Reshaping an antibody interface with a Mesorhizobium GFA family protein

The surface covered by this antibody Fv lay mostly across the strands of its target, a GFA family protein from an unclassified Mesorhizobium. It combined leucines, cysteines and aromatic side chains with acidic residues in the neighbouring loops.

Target sequence: MLHKGSCHCGKVAFEFVAEVTDALRCNCSICARKGALLCAIPHESLTLHAWGDDLGTYSFGNRAIAHRFCRTCGIHPFAEDVREDGERNAYINLNCVSDLDRSTLSILDFDGRSA

Starting Fv: VH: QVQLQESGPGLVKPSETLSLTCTVSGGSVNARHQLWGWIRQPPGKGLEWIGSISHNGTPFYNPSLKSRVTISVDTSKNQFSLKMNSMTAADTAVYYCAREEILPRKGHPFVFTSAIDYWGQGTLVTVSS VL: QSALTQPPSVSGAPGQRVAISCTGSSAEIGYAHDVHWYQQLPRTAPKLLIYGSDKRASGVPDRFSGSQSGTSASLVITGLQPEDEADYFCQSHYNFFLRLVFGTGTKVTVL

Backbone model:
Amino acid sequence: MLHKGSCHCGKVAFEFVAEVTDALRCNCSICARKGALLCAIPHESLTLHAWGDDLGTYSFGNRAIAHRFCRTCGIHPFAEDVREDGERNAYINLNCVSDLDRSTLSILDFDGRSA
Amino acid sequence: QVQLQESGPGLVKPSETLSLTCTVSGGSVNARHQLWGWIRQPPGKGLEWIGSISHNGTPFYNPSLKSRVTISVDTSKNQFSLKMNSMTAADTAVYYCAREEILPRKGHPFVFTSAIDYWGQGTLVTVSS
Amino acid sequence: QSALTQPPSVSGAPGQRVAISCTGSSAEIGYAHDVHWYQQLPRTAPKLLIYGSDKRASGVPDRFSGSQSGTSASLVITGLQPEDEADYFCQSHYNFFLRLVFGTGTKVTVL
């Protein structure tokens, strides 16, 4: 199923194909601050509609994940694996998906802080 | 050592509801990195995941069975249960309860898998008049 | 919901090497998920054999090994023993992580 989403101001927009029935809500420091509901997808399933100056990047720790945000409105619509060799994922913030009824999601609350 | 034991009737009439309970010992259904699941195996056939439940009572169901299935947890008894409505002969199977251990992939805290590290012994449920 | 594809049967003499393939789509194996393997001895419950694609569960002999590449995984038994005669199932997830998907199962016969 094709899904569409964006940051608040619309400058970082995206599409992806997936069946979205569940989500992860992790309590780790970055996820708690974003308030994100995450869904992992193959990176090739993500089509990004953003220009270079609109899209910011935050990385920390081992820098394996690029946390992408809109430079204008500050919303974090997705994150992605930095490495492009082998399996590469995107991590969609489902709160940014416009055609998804979030009340239908089964949400796993995962204790990432203790992991 | 974690142990899982299924209990419930071995015979169910067509159109009636299956009700099974899994009693957990040596561990807690409240554990945060685990899911508690039901899997079935028709005689001579493969394994089919029915559904799982998290420590806070959120269930996750096989879409092909979702309309007929309810999984619940009772933390006071350290049990979780399965109800499956509208049973037919095709639902005759061995039913297993299971513990799933949630395993993050190395270096990717948002990428998970789960493996079943403990299985119950299974209980045969026959659907027959 | 799709199942992971395994050969229906493989066989070998004692001491030989057998391999069992497990193939899925990128939604099941390739993008987010390791593959786990279960051994089911006759008339018993399955038990965990390999997890995380290549890690042996406690008490599993080192003649059992697992690997994953792309959308395929493999279980290899070297030095095949009569007690290895069983059904073997792979398992992954459909999509993200919450929908378990089992392989079709492989009967290993020791001759």
């Amino acid at each position: 199923m094709l899904h569409k989403g964006s940051c608040h101001c619309g400058k970082v927009a995206f599409e992806f194909v997936a069946e979205v029935t569940d989500a992860l809500r992790c309590n780790c420091s970055i996820c708690a601050r974003k308030g994100a509901l995450l869904c992992a997808i193959p990176h090739e399933s993500l089509t990004l509609h953003a220009w270079g100056d609109d899209l910011g990047t935050y990385s920390f720790g081992n820098r394996a994940i690029a946390h992408r945000f809109c430079r204008t409105c500050g919303i974090h619509p997705f994150a992605e694996d930095v490495r492009e060799d082998g399996e590469r994922n995107a991590y969609i913030n489902l709160n940014c998906v416009s055609d998804l009824d979030r009340s239908t999601l089964s949400i796993l609350d995962f204790d990432g802080r203790s992991a | 050592q974690v142990q899982l034991q299924e209990s419930g009737p071995g015979l169910v009439k067509p159109s009636e509801t299956l009700s099974l309970t899994c009693t957990v010992s040596g561990g807690s259904v409240n554990a945060r990195h685990q899911l508690w699941g039901w899997i079935r195996q028709p005689p001579g056939k493969g394994l089919e995941w029915i559904g799982s439940i998290s420590h806070n009572g959120t269930p996750f169901y096989n879409p092909s069975l979702k309309s007929r299935v309810t999984i619940s947890v009772d933390t006071s008894k350290n049990q979780f249960s399965l109800k499956m409505n509208s049973m037919t002969a095709a639902d005759t199977a061995v039913y297993y309860c299971a513990r799933e251990e949630i395993l993050p992939r190395k270096g990717h805290p948002f990428v998970f898998t789960s493996a079943i590290d403990y299985w119950g012994q299974g209980t045969l449920v026959t659907v027959s008049s | 919901q799709s199942a992971l594809t395994q050969p229906p049967s493989v066989s070998g003499a004692p001491g030989q090497r057998v391999a069992i393939s497990c193939t899925g789509s990128s939604a099941e194996i390739g993008y987010a998920h390791d593959v786990h393997w279960y051994q089911q001895l006759p008339r018993t419950a399955p038990k965990l054999l390999i997890y995380g694609s290549d890690k042996r569960a406690s008490g599993v002999p080192d003649r059992f090994s697992g690997s994953q590449s792309g959308t395929s995984a493999s279980l290899v038994i070297t030095g095949l023993q009569p007690e290895d005669e069983a059904d073997y199932f792979c398992q992954s997830h459909y999509n993200f992580f919450l929908r378990l998907v089992f392989g079709t199962g492989t009967k290993v016969t020791v001759l």

All structures and binding changes described here were computed by a model that judged predicted interfaces, and none was measured. Binder residues are marked HC (heavy chain) or LC (light chain), and unmarked residues belong to the target. Numbering runs sequentially along each chain and follows no antibody scheme.

The first variant combined HC F60E, HC V111L and LC N95M. Originally, HC Phe60 lay against Ser106, Ile107 and Leu108, HC Val111 touched Tyr91, and LC Asn95 hydrogen-bonded to the Glu19 backbone. Predicted binding was greatly reduced. The model could not place this variant reliably, so contacts offered no explanation, although a charge beside a largely nonpolar strand was a plausible liability.

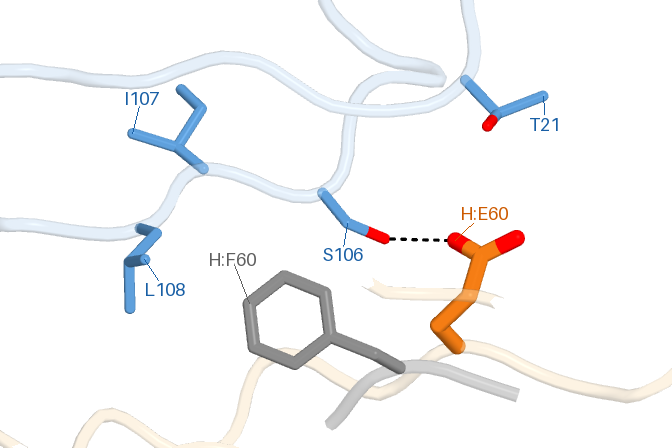
HC F60E near Ser106, Ile107 and Leu108, with the old side chain gray, the new one orange and target residues blue. Throughout, dashed lines are the polar contacts of just the one model drawn; the text goes by what most predictions agree on, which may be fewer bonds.

The next swaps, again on the starting design, were HC H33N and LC A32L. HC His33 had touched target Phe110 and bonded to the Asp111 backbone, while LC Ala32 only grazed Glu87 and Asn89. The pair gave a predicted gain and became the current lead. HC Asn33 kept the histidine's contacts and also rested against Asp111, and LC Leu32 reached Ala40, Ile41 and Pro42. Closer packing at either site could have contributed.

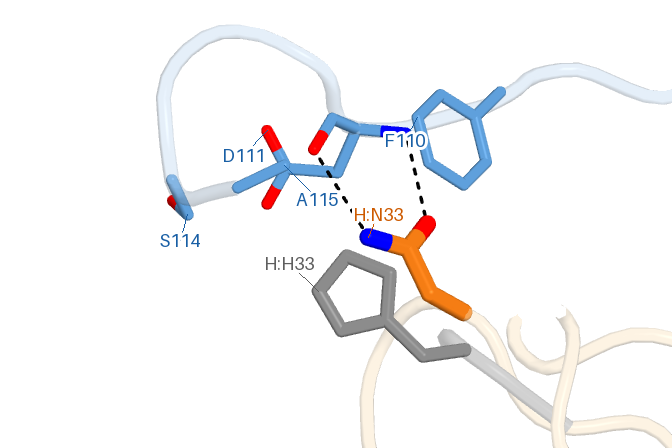
HC H33N beside target Phe110 and Asp111.

HC H55N changed a residue with no lasting target contact, and its companion LC Y94R replaced a tyrosine hydrogen-bonded to Glu19. Predicted binding was essentially unchanged, and neither swap was kept. HC Asn55 stayed unengaged, while LC Arg94 formed a salt bridge with Glu19, apparently an even trade of polar interactions.

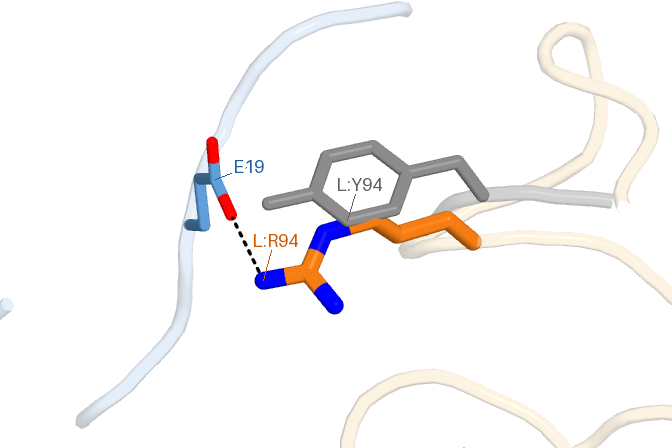
LC Y94R beside Glu19.

HC F60P and LC L98R both altered residues lying on Ser106 and Leu108; the LC leucine also held Asp22 through packing and a backbone hydrogen bond. This variant was predicted to impair binding. HC Pro60 lost its hold on the target, and LC Arg98 merely touched Asp22, suggesting that uncovering the strand was costly.

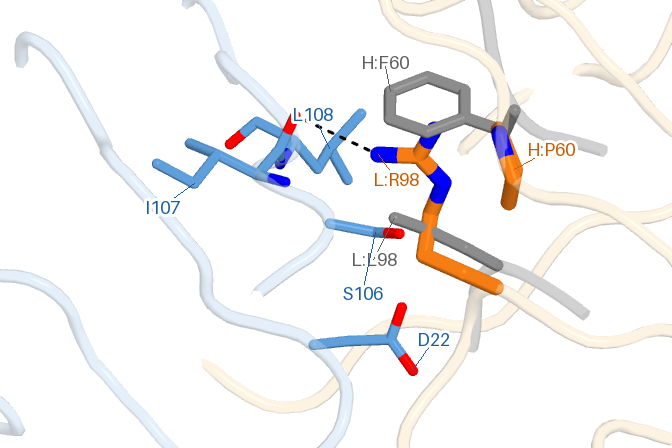
LC L98R and HC F60P with Asp22, Ser106, Ile107 and Leu108.

HC N33Q, HC F110Y and LC N95K came next. HC Asn33 had bonded to the Asp111 backbone, HC Phe110 sat among Cys31, Leu38 and Tyr91, and LC Asn95 engaged Glu19. The result was a predicted loss. HC Tyr110 added Leu24 and Ile65, and LC Lys95 kept the bond to the Glu19 backbone, but HC Gln33 let go of Asp111. The longer amide may have fitted poorly there.

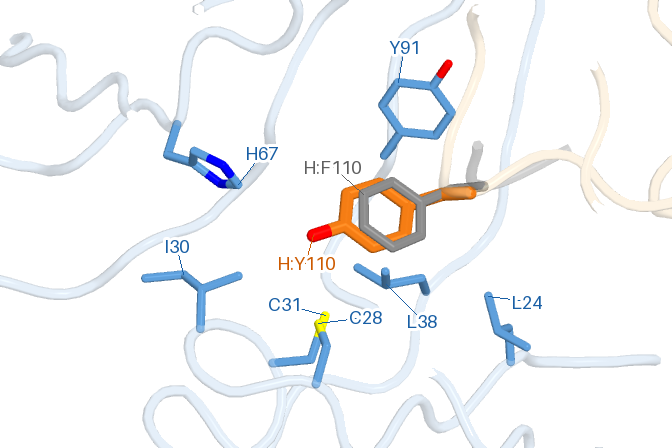
HC F110Y among Leu24, Cys31, Leu38 and Tyr91.

Another variant paired HC R32S with LC Y31R. HC Arg32 had contacted Asp111 and Ser114, while LC Tyr31 touched Pro42 and Glu87 and bonded to the Arg88 backbone. Predicted binding improved, making this the current lead. HC Ser32 hydrogen-bonded to Asp111, and LC Arg31 preserved the Arg88 bond while adding a salt bridge to Glu44. Both plausibly suited the acidic edges of the site.

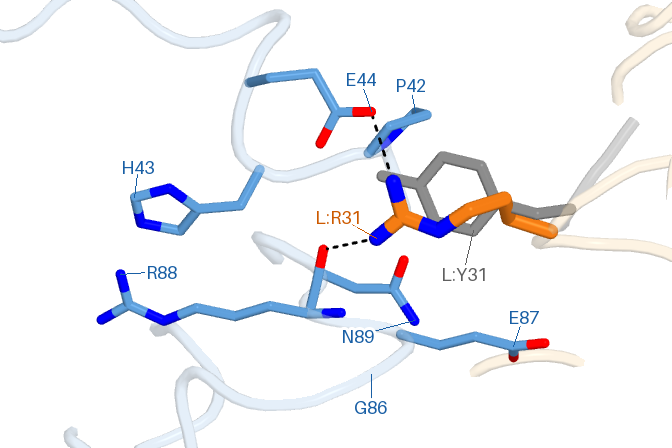
LC Y31R near Pro42, Glu44, Glu87 and Arg88.

The third heavy-chain binding loop then received HC I102V, HC F110Y and HC F112L. HC Ile102 had touched Leu108 and target Phe110, HC Phe110 lay against Cys31, Leu38 and Tyr91, and HC Phe112 spanned Leu24 and target Phe110. By the model, this variant was more likely to bind, and it became the current lead. HC Tyr110 additionally reached Leu24 and Cys28, HC Leu112 kept its predecessor's partners, and HC Val102 retained only target Phe110. Broader packing by the tyrosine may have helped, although the same swap had appeared in an unfavorable combination.

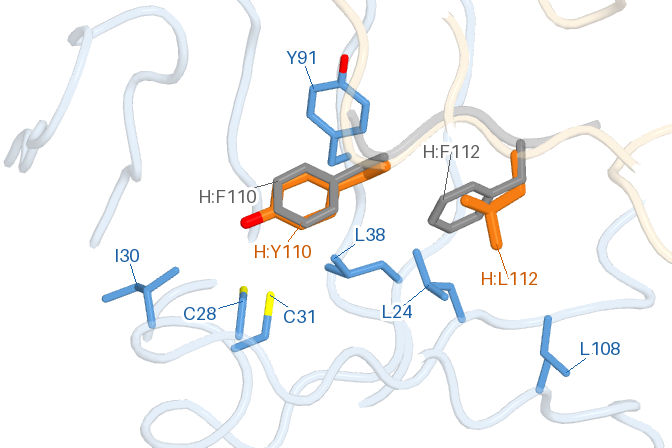
HC F110Y and HC F112L with Leu24, Cys28, Cys31, Leu38 and Tyr91.

HC N56T, HC F60E and HC Y110M replaced, respectively, a hydrogen-bond partner of Asp109, the ring over Ser106 to Leu108, and the new tyrosine. A large predicted loss followed. HC Thr56 disengaged, HC Glu60 only hydrogen-bonded to Ser106, and HC Met110 touched just Tyr91. A polar bond and a flexible chain probably could not replace broad aromatic packing.

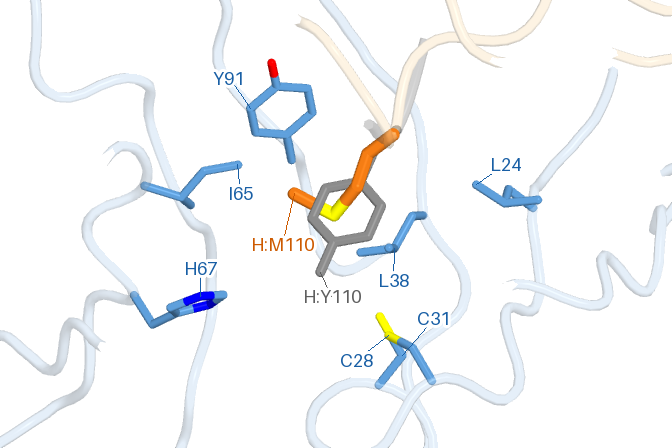
HC Y110M among Leu24, Cys28, Cys31, Leu38 and Tyr91.

LC L32Y and LC F97Y put tyrosines where a leucine had touched Ala40 and Ile41 and a phenylalanine had touched Leu24 and Leu108. Together they were expected to hurt binding. LC Tyr32 shifted to Pro42 and LC Tyr97 to Asp22, so the loss of their former nonpolar partners was a likely cause.

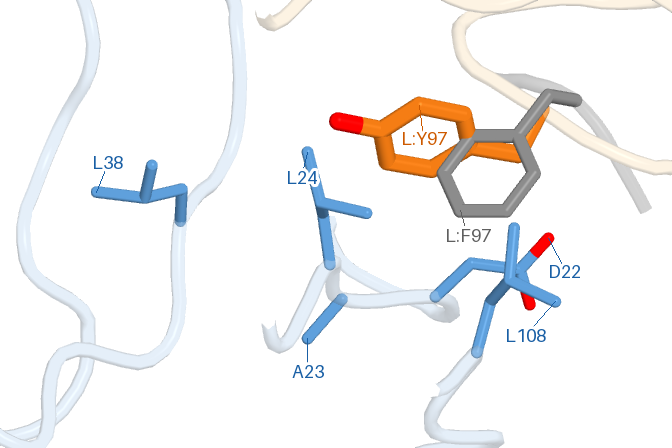
LC F97Y near Asp22, Leu24 and Leu108.

LC F97Y was then tried with LC F96L, at a position contacting Val20, Asp22 and Cys39. Predicted binding stayed about level, and the current lead stood. LC Leu96 lost Val20, but LC Tyr97 now retained Leu24 and Leu108 and made a backbone hydrogen bond to Asp22. Tyrosine thus seemed tolerable here, casting suspicion on LC L32Y, or on the pairing, in the preceding variant.

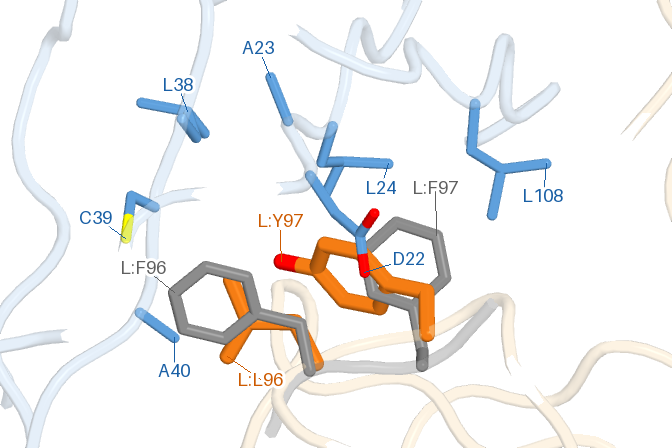
LC F97Y and LC F96L with Asp22, Leu24, Cys39 and Leu108.

HC F60L and LC R31K changed the ring on Ser106 to Leu108 and the arginine that engaged Pro42, Glu44, Glu87 and Arg88. Predicted binding was reduced. HC Leu60 only brushed the target, and LC Lys31 kept the Glu44 salt bridge but lost Pro42 and the Arg88 bond. Preserving hydrophobicity and charge was apparently insufficient without the original shapes.

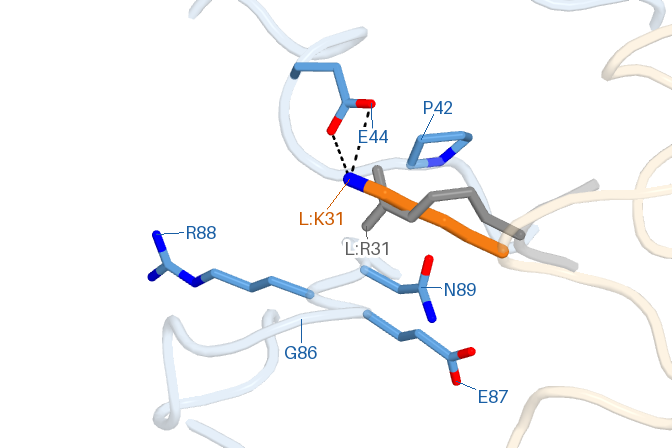
LC R31K near Pro42, Glu44, Glu87 and Arg88.

HC R105K, HC L112I and LC Y94L were tried together. HC Arg105 had formed a salt bridge with Glu87, HC Leu112 touched Leu24 and target Phe110, and LC Tyr94 bonded to Glu19. The swaps were expected to make little difference to binding and were not kept. HC Ile112 held both nonpolar partners, while HC Lys105 and LC Leu94 disengaged, suggesting that the two polar contacts were dispensable.

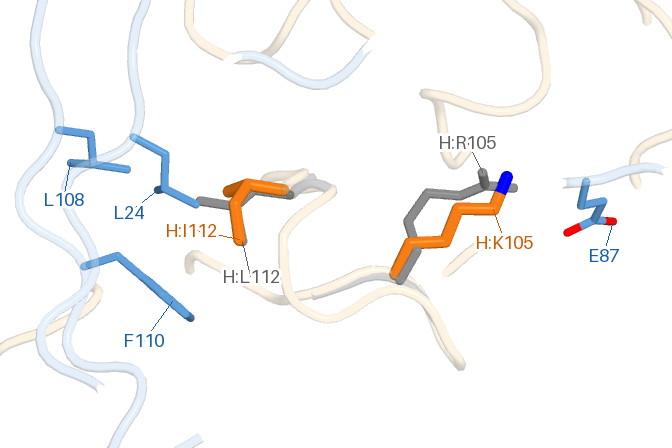
HC L112I and HC R105K with target Leu24, Glu87, Leu108 and Phe110.

The following variant carried HC T58W, HC F60Q and HC P104W. HC Thr58 had scarcely reached Ile107, HC Phe60 covered that strand, and HC Pro104 touched Ala115. The model judged it less likely to bind. HC Trp58 settled on Ile107 and HC Trp104 on target Phe110, Gly112 and Ala115, but HC Gln60 only hydrogen-bonded to Ser106. The added bulk seemingly failed to compensate for the missing phenylalanine.

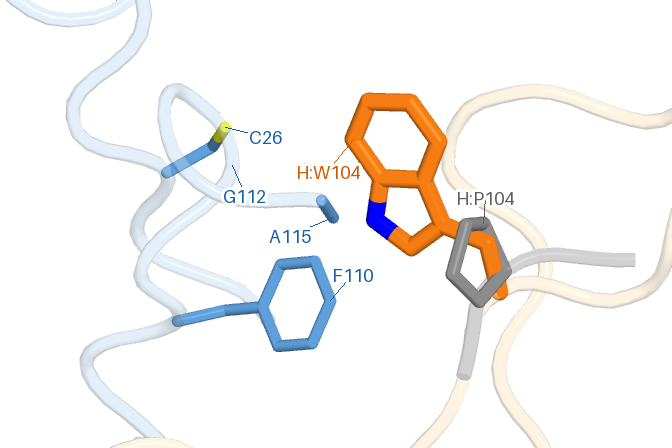
HC P104W near target Cys26, Phe110, Gly112 and Ala115.

HC N33V, HC L112W and LC N95T replaced, in turn, the asparagine bonded to the Asp111 backbone, the leucine on Leu24 and target Phe110, and the asparagine bonded to the Glu19 backbone. They were predicted to impair binding severely. HC Trp112 kept both partners and LC Thr95 bonded to Thr21 instead, but HC Val33 only grazed target Phe110. HC Ser32 and HC Asn56 also lost their bonds to Asp111 and Asp109, so disruption of this polar cluster was a plausible cause.

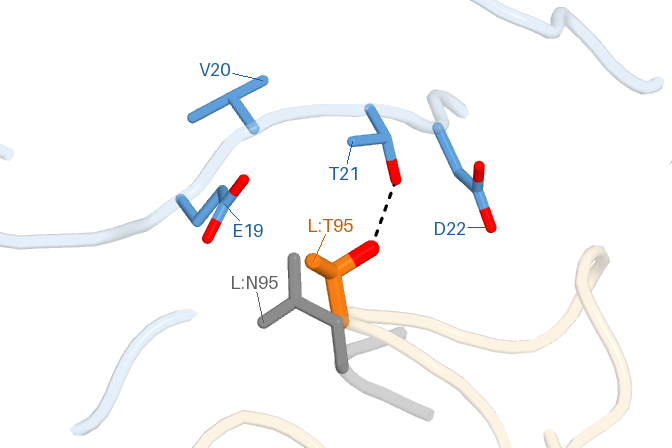
LC N95T near Glu19, Val20, Thr21 and Asp22.

HC S32T and LC N95R changed the serine bonded to Asp111 and the asparagine on Glu19. Predicted binding was about the same, leaving the current lead in place. HC Thr32 reproduced the serine's contacts, presumably through its own hydroxyl, and LC Arg95 exchanged the backbone bond for a salt bridge with Glu19, perhaps of similar value.

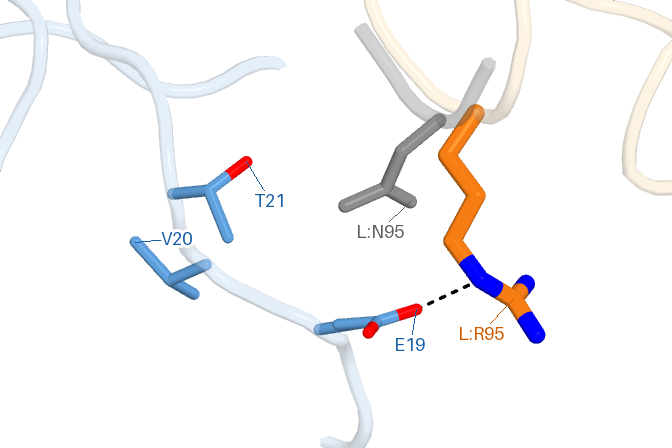
LC N95R beside Glu19, Val20 and Thr21.

HC Y110P, LC F96G and LC F97S altered three aromatic residues. HC Tyr110 had sat among Leu24, Cys28, Cys31, Leu38 and Tyr91, LC Phe96 touched Val20, Asp22 and Cys39, and LC Phe97 lay on Leu24 and Leu108. The predicted loss was large. HC Pro110 retained only Tyr91, LC Gly96 made no lasting contact, and LC Ser97 hardly reached Thr21 and Asp22. The small residues probably left the nonpolar centre uncovered and may also have changed the loop shapes.

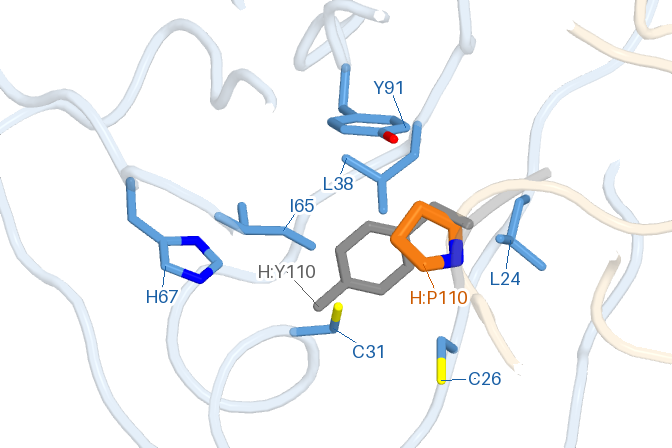
HC Y110P among Leu24, Cys31, Leu38 and Tyr91.

The best design overall carried HC R32S, HC H33N, HC I102V, HC F110Y and HC F112L, together with LC Y31R and LC A32L. Its predicted binding was greatly improved over the start, and its interface was modelled with confidence.

Final Fv: VH: QVQLQESGPGLVKPSETLSLTCTVSGGSVNASNQLWGWIRQPPGKGLEWIGSISHNGTPFYNPSLKSRVTISVDTSKNQFSLKMNSMTAADTAVYYCAREEVLPRKGHPYVLTSAIDYWGQGTLVTVSS VL: QSALTQPPSVSGAPGQRVAISCTGSSAEIGRLHDVHWYQQLPRTAPKLLIYGSDKRASGVPDRFSGSQSGTSASLVITGLQPEDEADYFCQSHYNFFLRLVFGTGTKVTVL

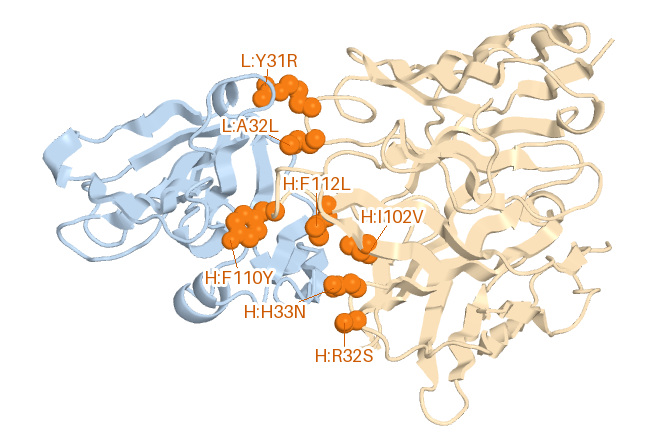
The final complex, with the target pale blue, the binder pale orange and side chains that differ from the start as orange spheres.

Because swaps always came in groups, the preferences of single positions remained inferences. The predictions favored aromatic cover of the nonpolar strands: phenylalanine at HC 60 over Ser106 to Leu108, tyrosine or phenylalanine at HC 110 against Cys31, Leu38 and Tyr91, and a ring at LC 97 on Leu24 and Leu108. Medium-sized aliphatic side chains suited HC 112 and LC 32. At the acidic edges, the model favored a small hydroxyl residue at HC 32 and asparagines at HC 33 and HC 56, facing Asp111 and Asp109, and arginine at LC 31 beside Glu44. LC 94 and HC 105 appeared more permissive. The changes to avoid, by these predictions, were replacing HC Phe60, which accompanied a loss every time, stripping the central rings, disturbing HC Asn33, and possibly putting bulkier rings at LC 32 or HC 112.